Sequence changes in a minibinder against a Paenibacillus DUF2653 protein

Target, the DUF2653 domain-containing protein (possibly one domain of it): MRLSEQEIINAICMHLAERKQLQPTQIEVEMMWDEDYGFSAEVHSEGRSYIIIASTIKEAIARYMLTQHNVEVISEQIHLQLNEEIVADIIYN

Starting binder, 88 residues: QQQREEYRKEFERALRKAKRILRMFEGADTEEDREVIKADYRGLKKRLLESALVGLMENFIEWANGPSNEEGLERLIEALEYWFEAVQ

The predicted pose of the binder on its target:
Amino acid sequence: MRLSEQEIINAICMHLAERKQLQPTQIEVEMMWDEDYGFSAEVHSEGRSYIIIASTIKEAIARYMLTQHNVEVISEQIHLQLNEEIVADIIYN
Amino acid sequence: QQQREEYRKEFERALRKAKRILRMFEGADTEEDREVIKADYRGLKKRLLESALVGLMENFIEWANGPSNEEGLERLIEALEYWFEAVQ
Repeated sequence: MRLSEQEIINAICMHLAERKQLQPTQIEVEMMWDEDYGFSAEVHSEGRSYIIIASTIKEAIARYMLTQHNVEVISEQIHLQLNEEIVADIIYN
Repeated sequence: QQQREEYRKEFERALRKAKRILRMFEGADTEEDREVIKADYRGLKKRLLESALVGLMENFIEWANGPSNEEGLERLIEALEYWFEAVQ
């Protein structure tokens, strides 16, 4: 199964909104890849910005898979890839 | 001259990387994530200690030997900003 960049962004927004007691629409996310730091996301919320690293992105994806697709996955099954956009490949087996 | 331009590029690169690491600290919610980020910060400090910039920044070695935490990184950013403007 593959999540599009927009689906990853939605997963991050939902995850952070729950933790910060915000609405997902109050959170803006930009996916990033960097040669030195790998995959990350810039988050804009409440007039601030910060960066979450790949482990937090995968945590958000795992939560999204459980809540939206009723599938339990772990970080080792989630592979971020840089194609024409950033995607997440979920490997079940 | 050419030397001044090379120093400016090095300060700009170092400052960009330091600010990115600070924003990662600000986004970290677990101790495991903070340890990953501290390792990135230690790598930046090592590269700076090996660079020509170390000879230009007063007290840099003292800052580099400080704790690899968010407060230490904030102080490093202030030092880099000071020296970046000085080479403009």

The target site combines strands carrying Asp34, Tyr37, Glu42 and Ser49 through Ile53, a loop carrying Glu35 and Asp36, and helical residues including Arg19, Ser55 and Thr56. The binder meets it with helices 1 and 2 and the loop between them. All structures are computed, and the binding changes reflect how a structure prediction model rates each interface, not measurements. Each mutant is compared with the parent sequence, the best design up to that point.

(1) R23F is expected to reduce affinity. Binder Arg23, in helix 1, forms a salt bridge with target Glu42 and meets Ile51 through both packing and a backbone hydrogen bond. Phenylalanine cannot pair with the acid, which may explain why the mutant has no reliably modelled binding mode.

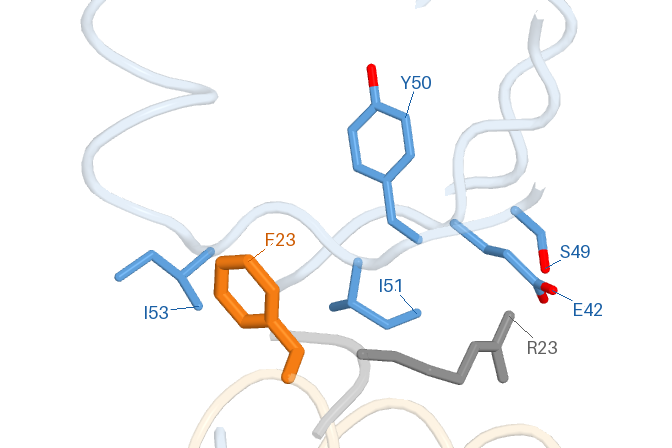
R23F beside target Glu42, Ser49, Tyr50, Ile51 and Ile53, with the old side chain gray, the new one orange and target residues blue. Dashes in these pictures mark polar contacts in a single prediction; some don't hold up in repeat predictions, and the text doesn't count them.

(2) With D29G, predicted binding is essentially unchanged. Asp29, in the binder's loop, forms a salt bridge with target Arg19, whereas glycine only grazes that residue. The ion pair appears dispensable, and the parent sequence is retained.

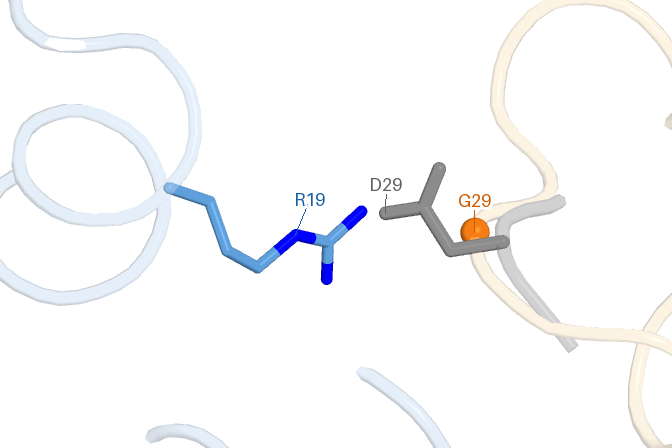
D29G with target Arg19.

(3) E26F lowers predicted affinity. Binder Glu26, in helix 1, has only marginal contact with target Ser49 and Tyr50, and the phenylalanine mutant cannot be placed with confidence. So little contact offers no clear explanation.

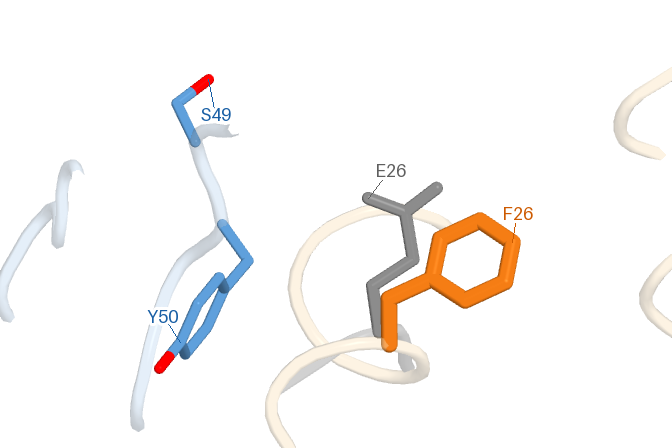
E26F near target Ser49 and Tyr50.

(4) D29E/D33Y is predicted to diminish binding. Glutamate preserves the loop's charge near target Arg19, but tyrosine replaces binder Asp33 of helix 2, which lies against target Ile53 and hydrogen-bonds to Ser55 and Thr56. The docking becomes uncertain. Losing those bonds is a plausible cause, although the changes are not separated here.

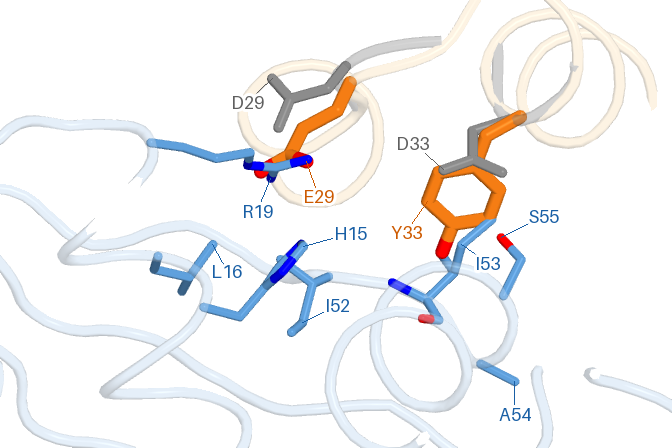
D29E/D33Y laid onto the parent pose, with target His15, Leu16, Arg19 and Ile52 through Ser55.

(5) For D33F, predicted affinity is lower, again without a dependable model of the complex. This single change implicates binder position 33 directly. A phenyl ring might suit target Ile53, but it cannot replace the hydrogen bonds to Ser55 and Thr56.

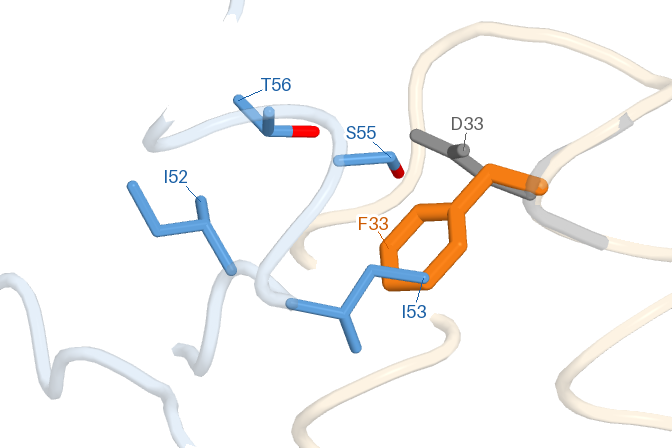
D33F laid onto the parent pose, with target Ile52, Ile53, Ser55 and Thr56.

(6) Predicted binding is reduced by D29E/I37S. Besides lengthening the acid facing target Arg19, this shrinks binder Ile37, which rests against target Ile53 from helix 2. No convincing complex emerges. Small, polar serine probably covers Ile53 poorly, though either change could contribute.

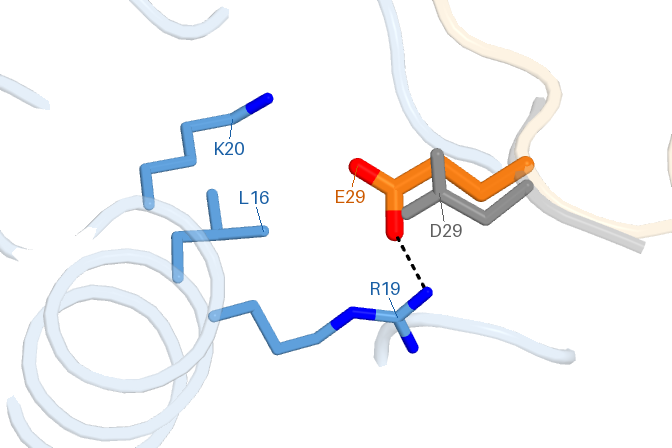
The D29E change with target Leu16, Arg19 and Lys20.

(7) G27V/D40L is expected to reduce affinity. Binder Gly27, in helix 1, skims target Tyr50, Ile51 and Ile52, while binder Asp40, in helix 2, lies against Tyr37. The mutant's placement is unresolved. Crowding by valine and loss of the acid are both possible causes.

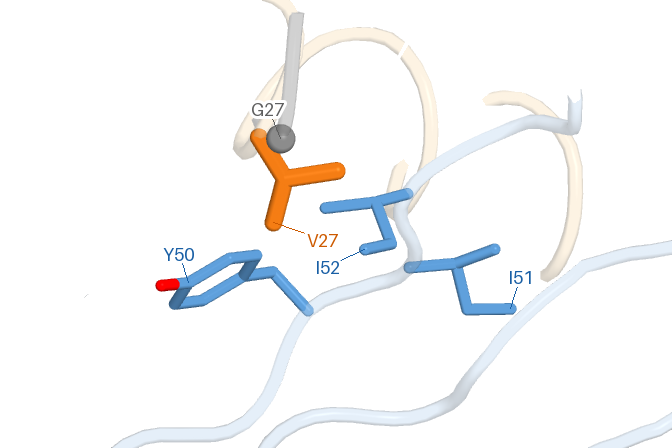
The G27V change laid onto the parent pose, with target Tyr50, Ile51 and Ile52.

(8) D33G gives lower predicted affinity and no trustworthy pose. Glycine removes the side chain that meets target Ile53, Ser55 and Thr56, and may also loosen helix 2. Since both large and small replacements do worse, the aspartate's own interactions probably matter.

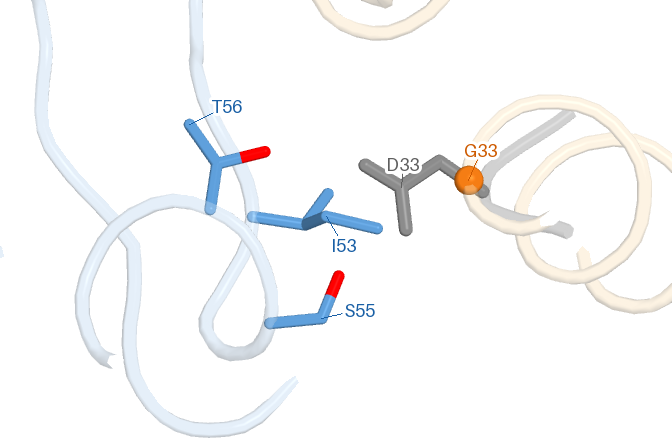
D33G with target Ile53, Ser55 and Thr56.

(9) G27L is predicted to diminish binding, and the model cannot settle the binder on the target. Together with the valine-containing mutant, this suggests that the light contact of binder Gly27 with target Tyr50 through Ile52 reflects a close approach with little room for a bulky side chain.

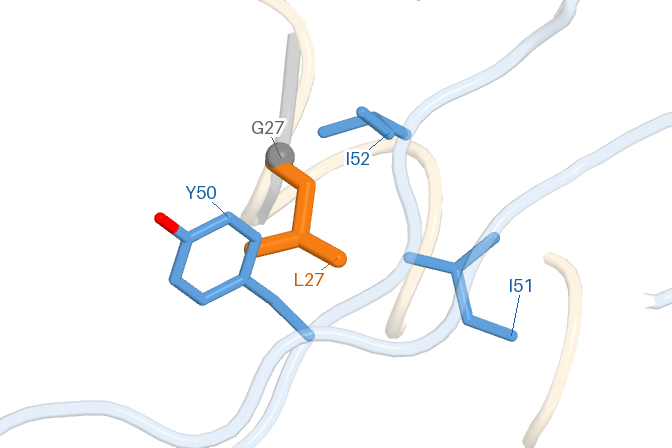
G27L laid onto the parent pose, with target Tyr50, Ile51 and Ile52.

(10) With E26Q/D29E, predicted binding is improved. Binder Gln26 brushes target Ser49 and Tyr50 as glutamate did, but without the charge. Binder Glu29 keeps the Arg19 salt bridge and reaches a hydrogen bond with target His15, although it also approaches the like-charged Glu59. Neither change can be credited alone, and both enter the parent sequence. That Glu29 is tolerated here points to D33Y and I37S as the likelier liabilities in the earlier pairs.

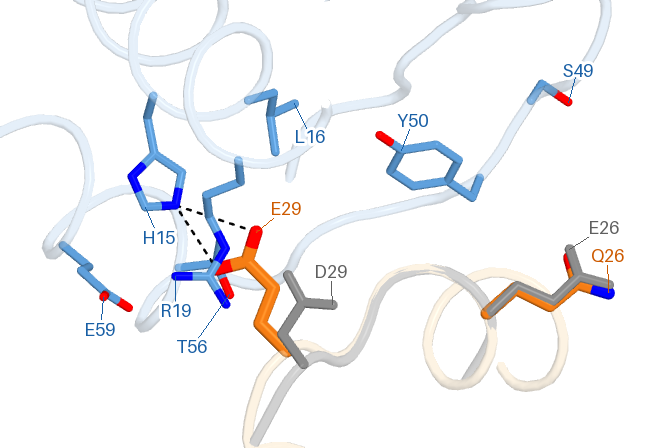
E26Q/D29E with target His15, Leu16, Arg19, Ser49, Tyr50, Thr56 and Glu59.

(11) E29L leaves predicted affinity about the same. Leucine gives up the polar bonds to target His15 and Arg19, avoids the repulsion from Glu59, and lies against Arg19 and Thr56. These effects may cancel, or the position may simply matter little, as glycine suggested. Binder Glu29 stays.

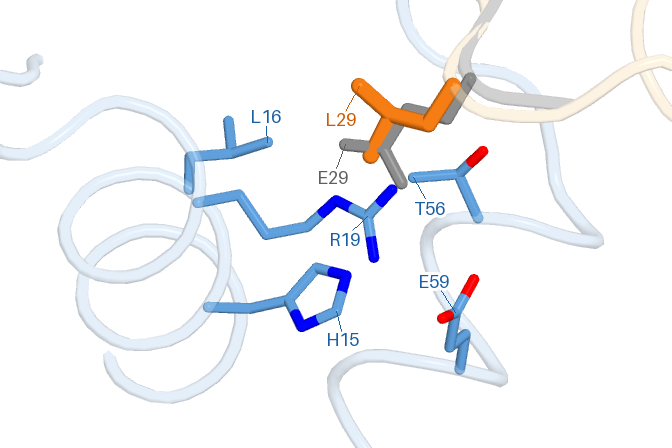
E29L with target His15, Leu16, Arg19, Thr56 and Glu59.

(12) K17W is expected to reduce affinity sharply. Binder Lys17, in helix 1, forms a salt bridge with Asp36 in the target's acidic loop. Tryptophan removes the charge and adds a large rigid ring, and both may contribute to the loss of a well-defined complex.

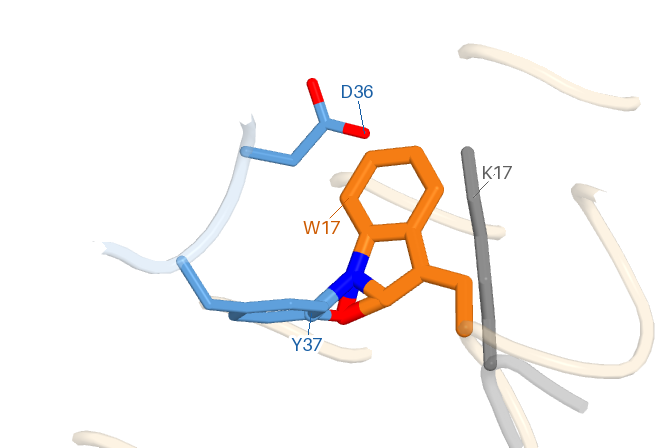
K17W with target Asp36 and Tyr37.

(13) R20M is predicted to boost binding greatly. Binder Arg20, in helix 1, lies against target Asp34 and Tyr37 and hydrogen-bonds to Ser40. Methionine keeps the packing but loses that bond. New salt bridges join binder Lys17 to target Asp34, binder Arg47 to target Asp36, and binder Glu29 to target Lys20, while Glu29 moves away from His15 and Glu59. A neutral, flexible side chain may fit Tyr37 while leaving the acids available to other basic residues. Met20 joins the parent sequence.

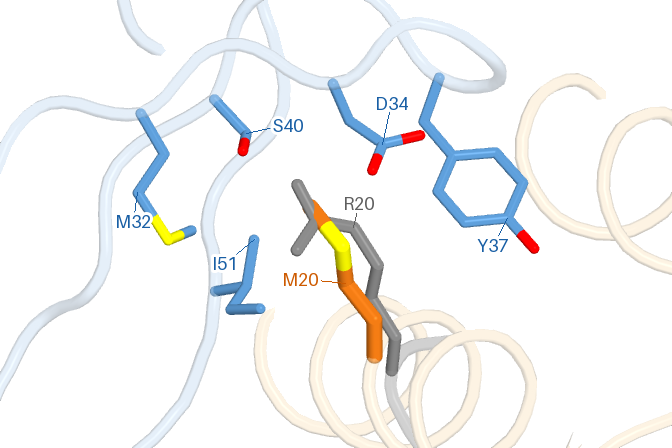
R20M with target Met32, Asp34, Tyr37, Ser40 and Ile51.

(14) Predicted affinity is much lower for D33E, which has no credible docked arrangement. Glutamate retains the charge of binder Asp33 but is one methylene longer. The hydrogen bonds to target Ser55 and Thr56 therefore seem to require a precise reach as well as an acidic group.

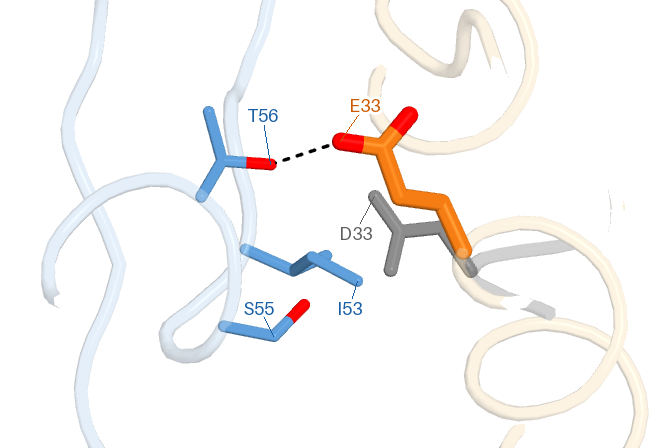
D33E with target Ile53, Ser55 and Thr56.

(15) R23K is expected to enhance affinity. Lysine preserves the salt bridge to target Glu42, the hydrogen bond that Arg23 by now makes to Ser49, and both contacts with Ile51, and it adds packing against Tyr50. Binder Met20 also reaches Ile51, while binder Glu29 loses target Lys20 and nears Glu59 again. The slimmer base may sit more closely along the strand while keeping the charge that phenylalanine lacked. Lys23 is carried forward.

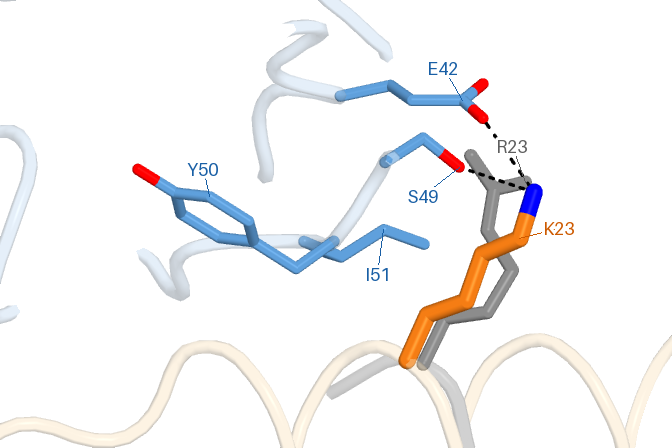
R23K with target Glu42, Ser49, Tyr50 and Ile51.

(16) For K17T/M20H, predicted binding is reduced. Binder Lys17 bridges target Asp34 and Asp36 and meets Tyr37 through packing and a backbone hydrogen bond, whereas threonine only grazes Tyr37. Binder His20 keeps Tyr37 and Ile51 but loses Asp34. Binder Arg47 also releases Asp36, although Glu29 regains target His15. Weaker engagement of the acids probably accounts for the decline, but neither change is isolated.

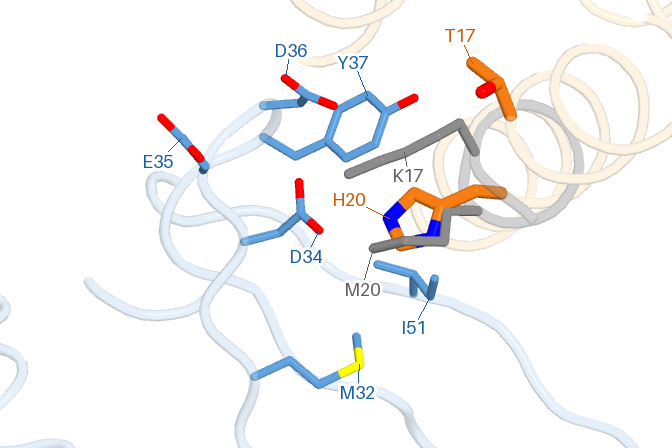
K17T/M20H with target Met32, Asp34, Glu35, Asp36, Tyr37 and Ile51.

(17) F84L has no appreciable effect on predicted binding. Binder position 84, in helix 5, makes no persistent target contact with either side chain. A hydrogen bond between binder Glu29 and target His15 reappears without evident benefit, and the parent sequence keeps Phe84.

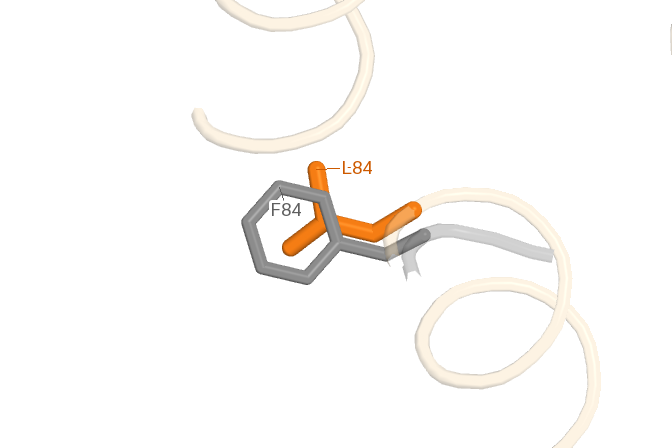
F84L, with no target residue close enough to be drawn.

(18) K17L/M24Q is predicted to diminish binding severely, leaving the binder's position in doubt. Leucine cannot form the salt bridges of binder Lys17 to target Asp34 and Asp36. Glutamine puts a polar amide where binder Met24, in helix 1, covers target Tyr37, Ile51 and Ile53. Both losses are plausible causes, and their shares are unknown.

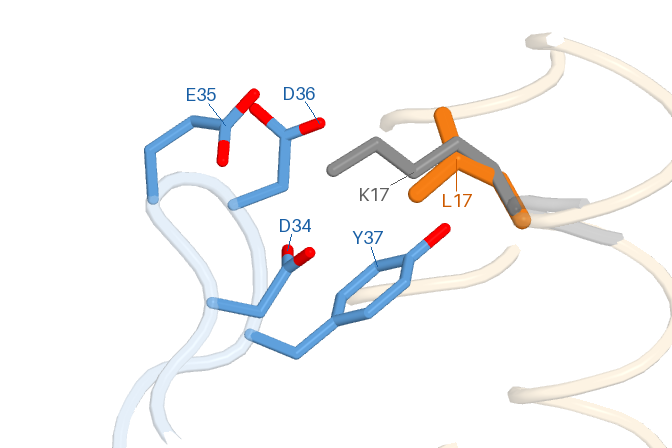
The K17L change laid onto the parent pose, with target Asp34, Glu35, Asp36 and Tyr37.

(19) With K17M, predicted affinity is lower. Methionine keeps the backbone hydrogen bond to target Tyr37 and lies against Asp36 and Tyr37, but both salt bridges are lost. Binder Arg16 takes up Asp34 and Asp36, evidently without compensating fully, and binder Arg47 loses its packing against Asp36. Because methionine resembles lysine in shape, the charge at position 17 appears to matter.

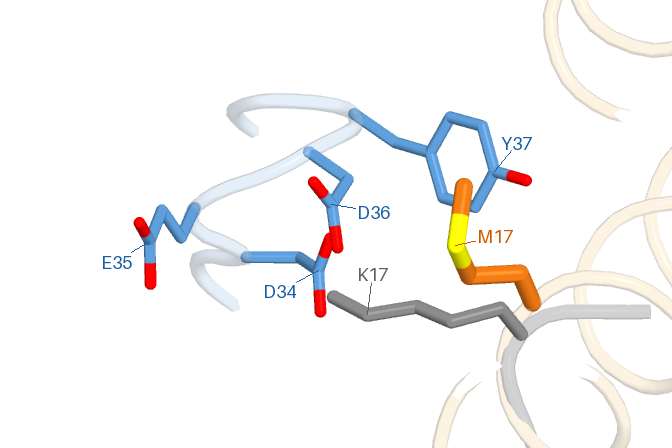
K17M with target Asp34, Glu35, Asp36 and Tyr37.

The best design is mutant 15, which carries R20M/R23K/E26Q/D29E. Its interface is confidently modelled, and its predicted affinity is far higher than that of the starting binder.

Final binder: QQQREEYRKEFERALRKAKMILKMFQGAETEEDREVIKADYRGLKKRLLESALVGLMENFIEWANGPSNEEGLERLIEALEYWFEAVQ

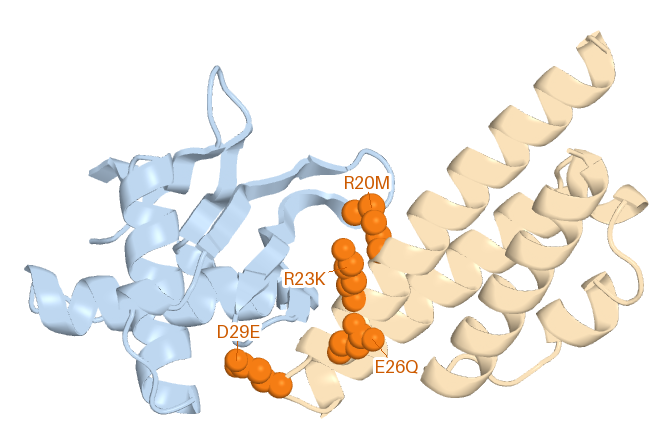
The final complex, with the target pale blue, the binder pale orange and side chains that differ from the start shown as orange spheres.

Against this target, the predictions favor a nonpolar center flanked by specific polar contacts. Binder Met20, Ile21, Met24, Val36 and Ile37 together cover target Tyr37, Ile51 and Ile53, with methionine strongly preferred to arginine at position 20. Target Asp34, Glu35 and Asp36 call for basic partners, supplied by binder Lys17 along with Arg13 and Arg47. Binder position 23 also favors a base, lysine over arginine, to pair with target Glu42 beside the backbone bond to Ile51. Binder position 33 favors aspartate over every replacement tried, apparently for its fit to target Ser55 and Thr56.

The predictions argue against neutralizing binder Lys17, altering Asp33, adding bulk at Gly27, or placing phenylalanine at 23 or 26. Polar replacements of binder Met24 and Ile37 also look unfavorable, though they were tested only in pairs. Binder positions 29 and 84 tolerate substitution with little change in predicted binding.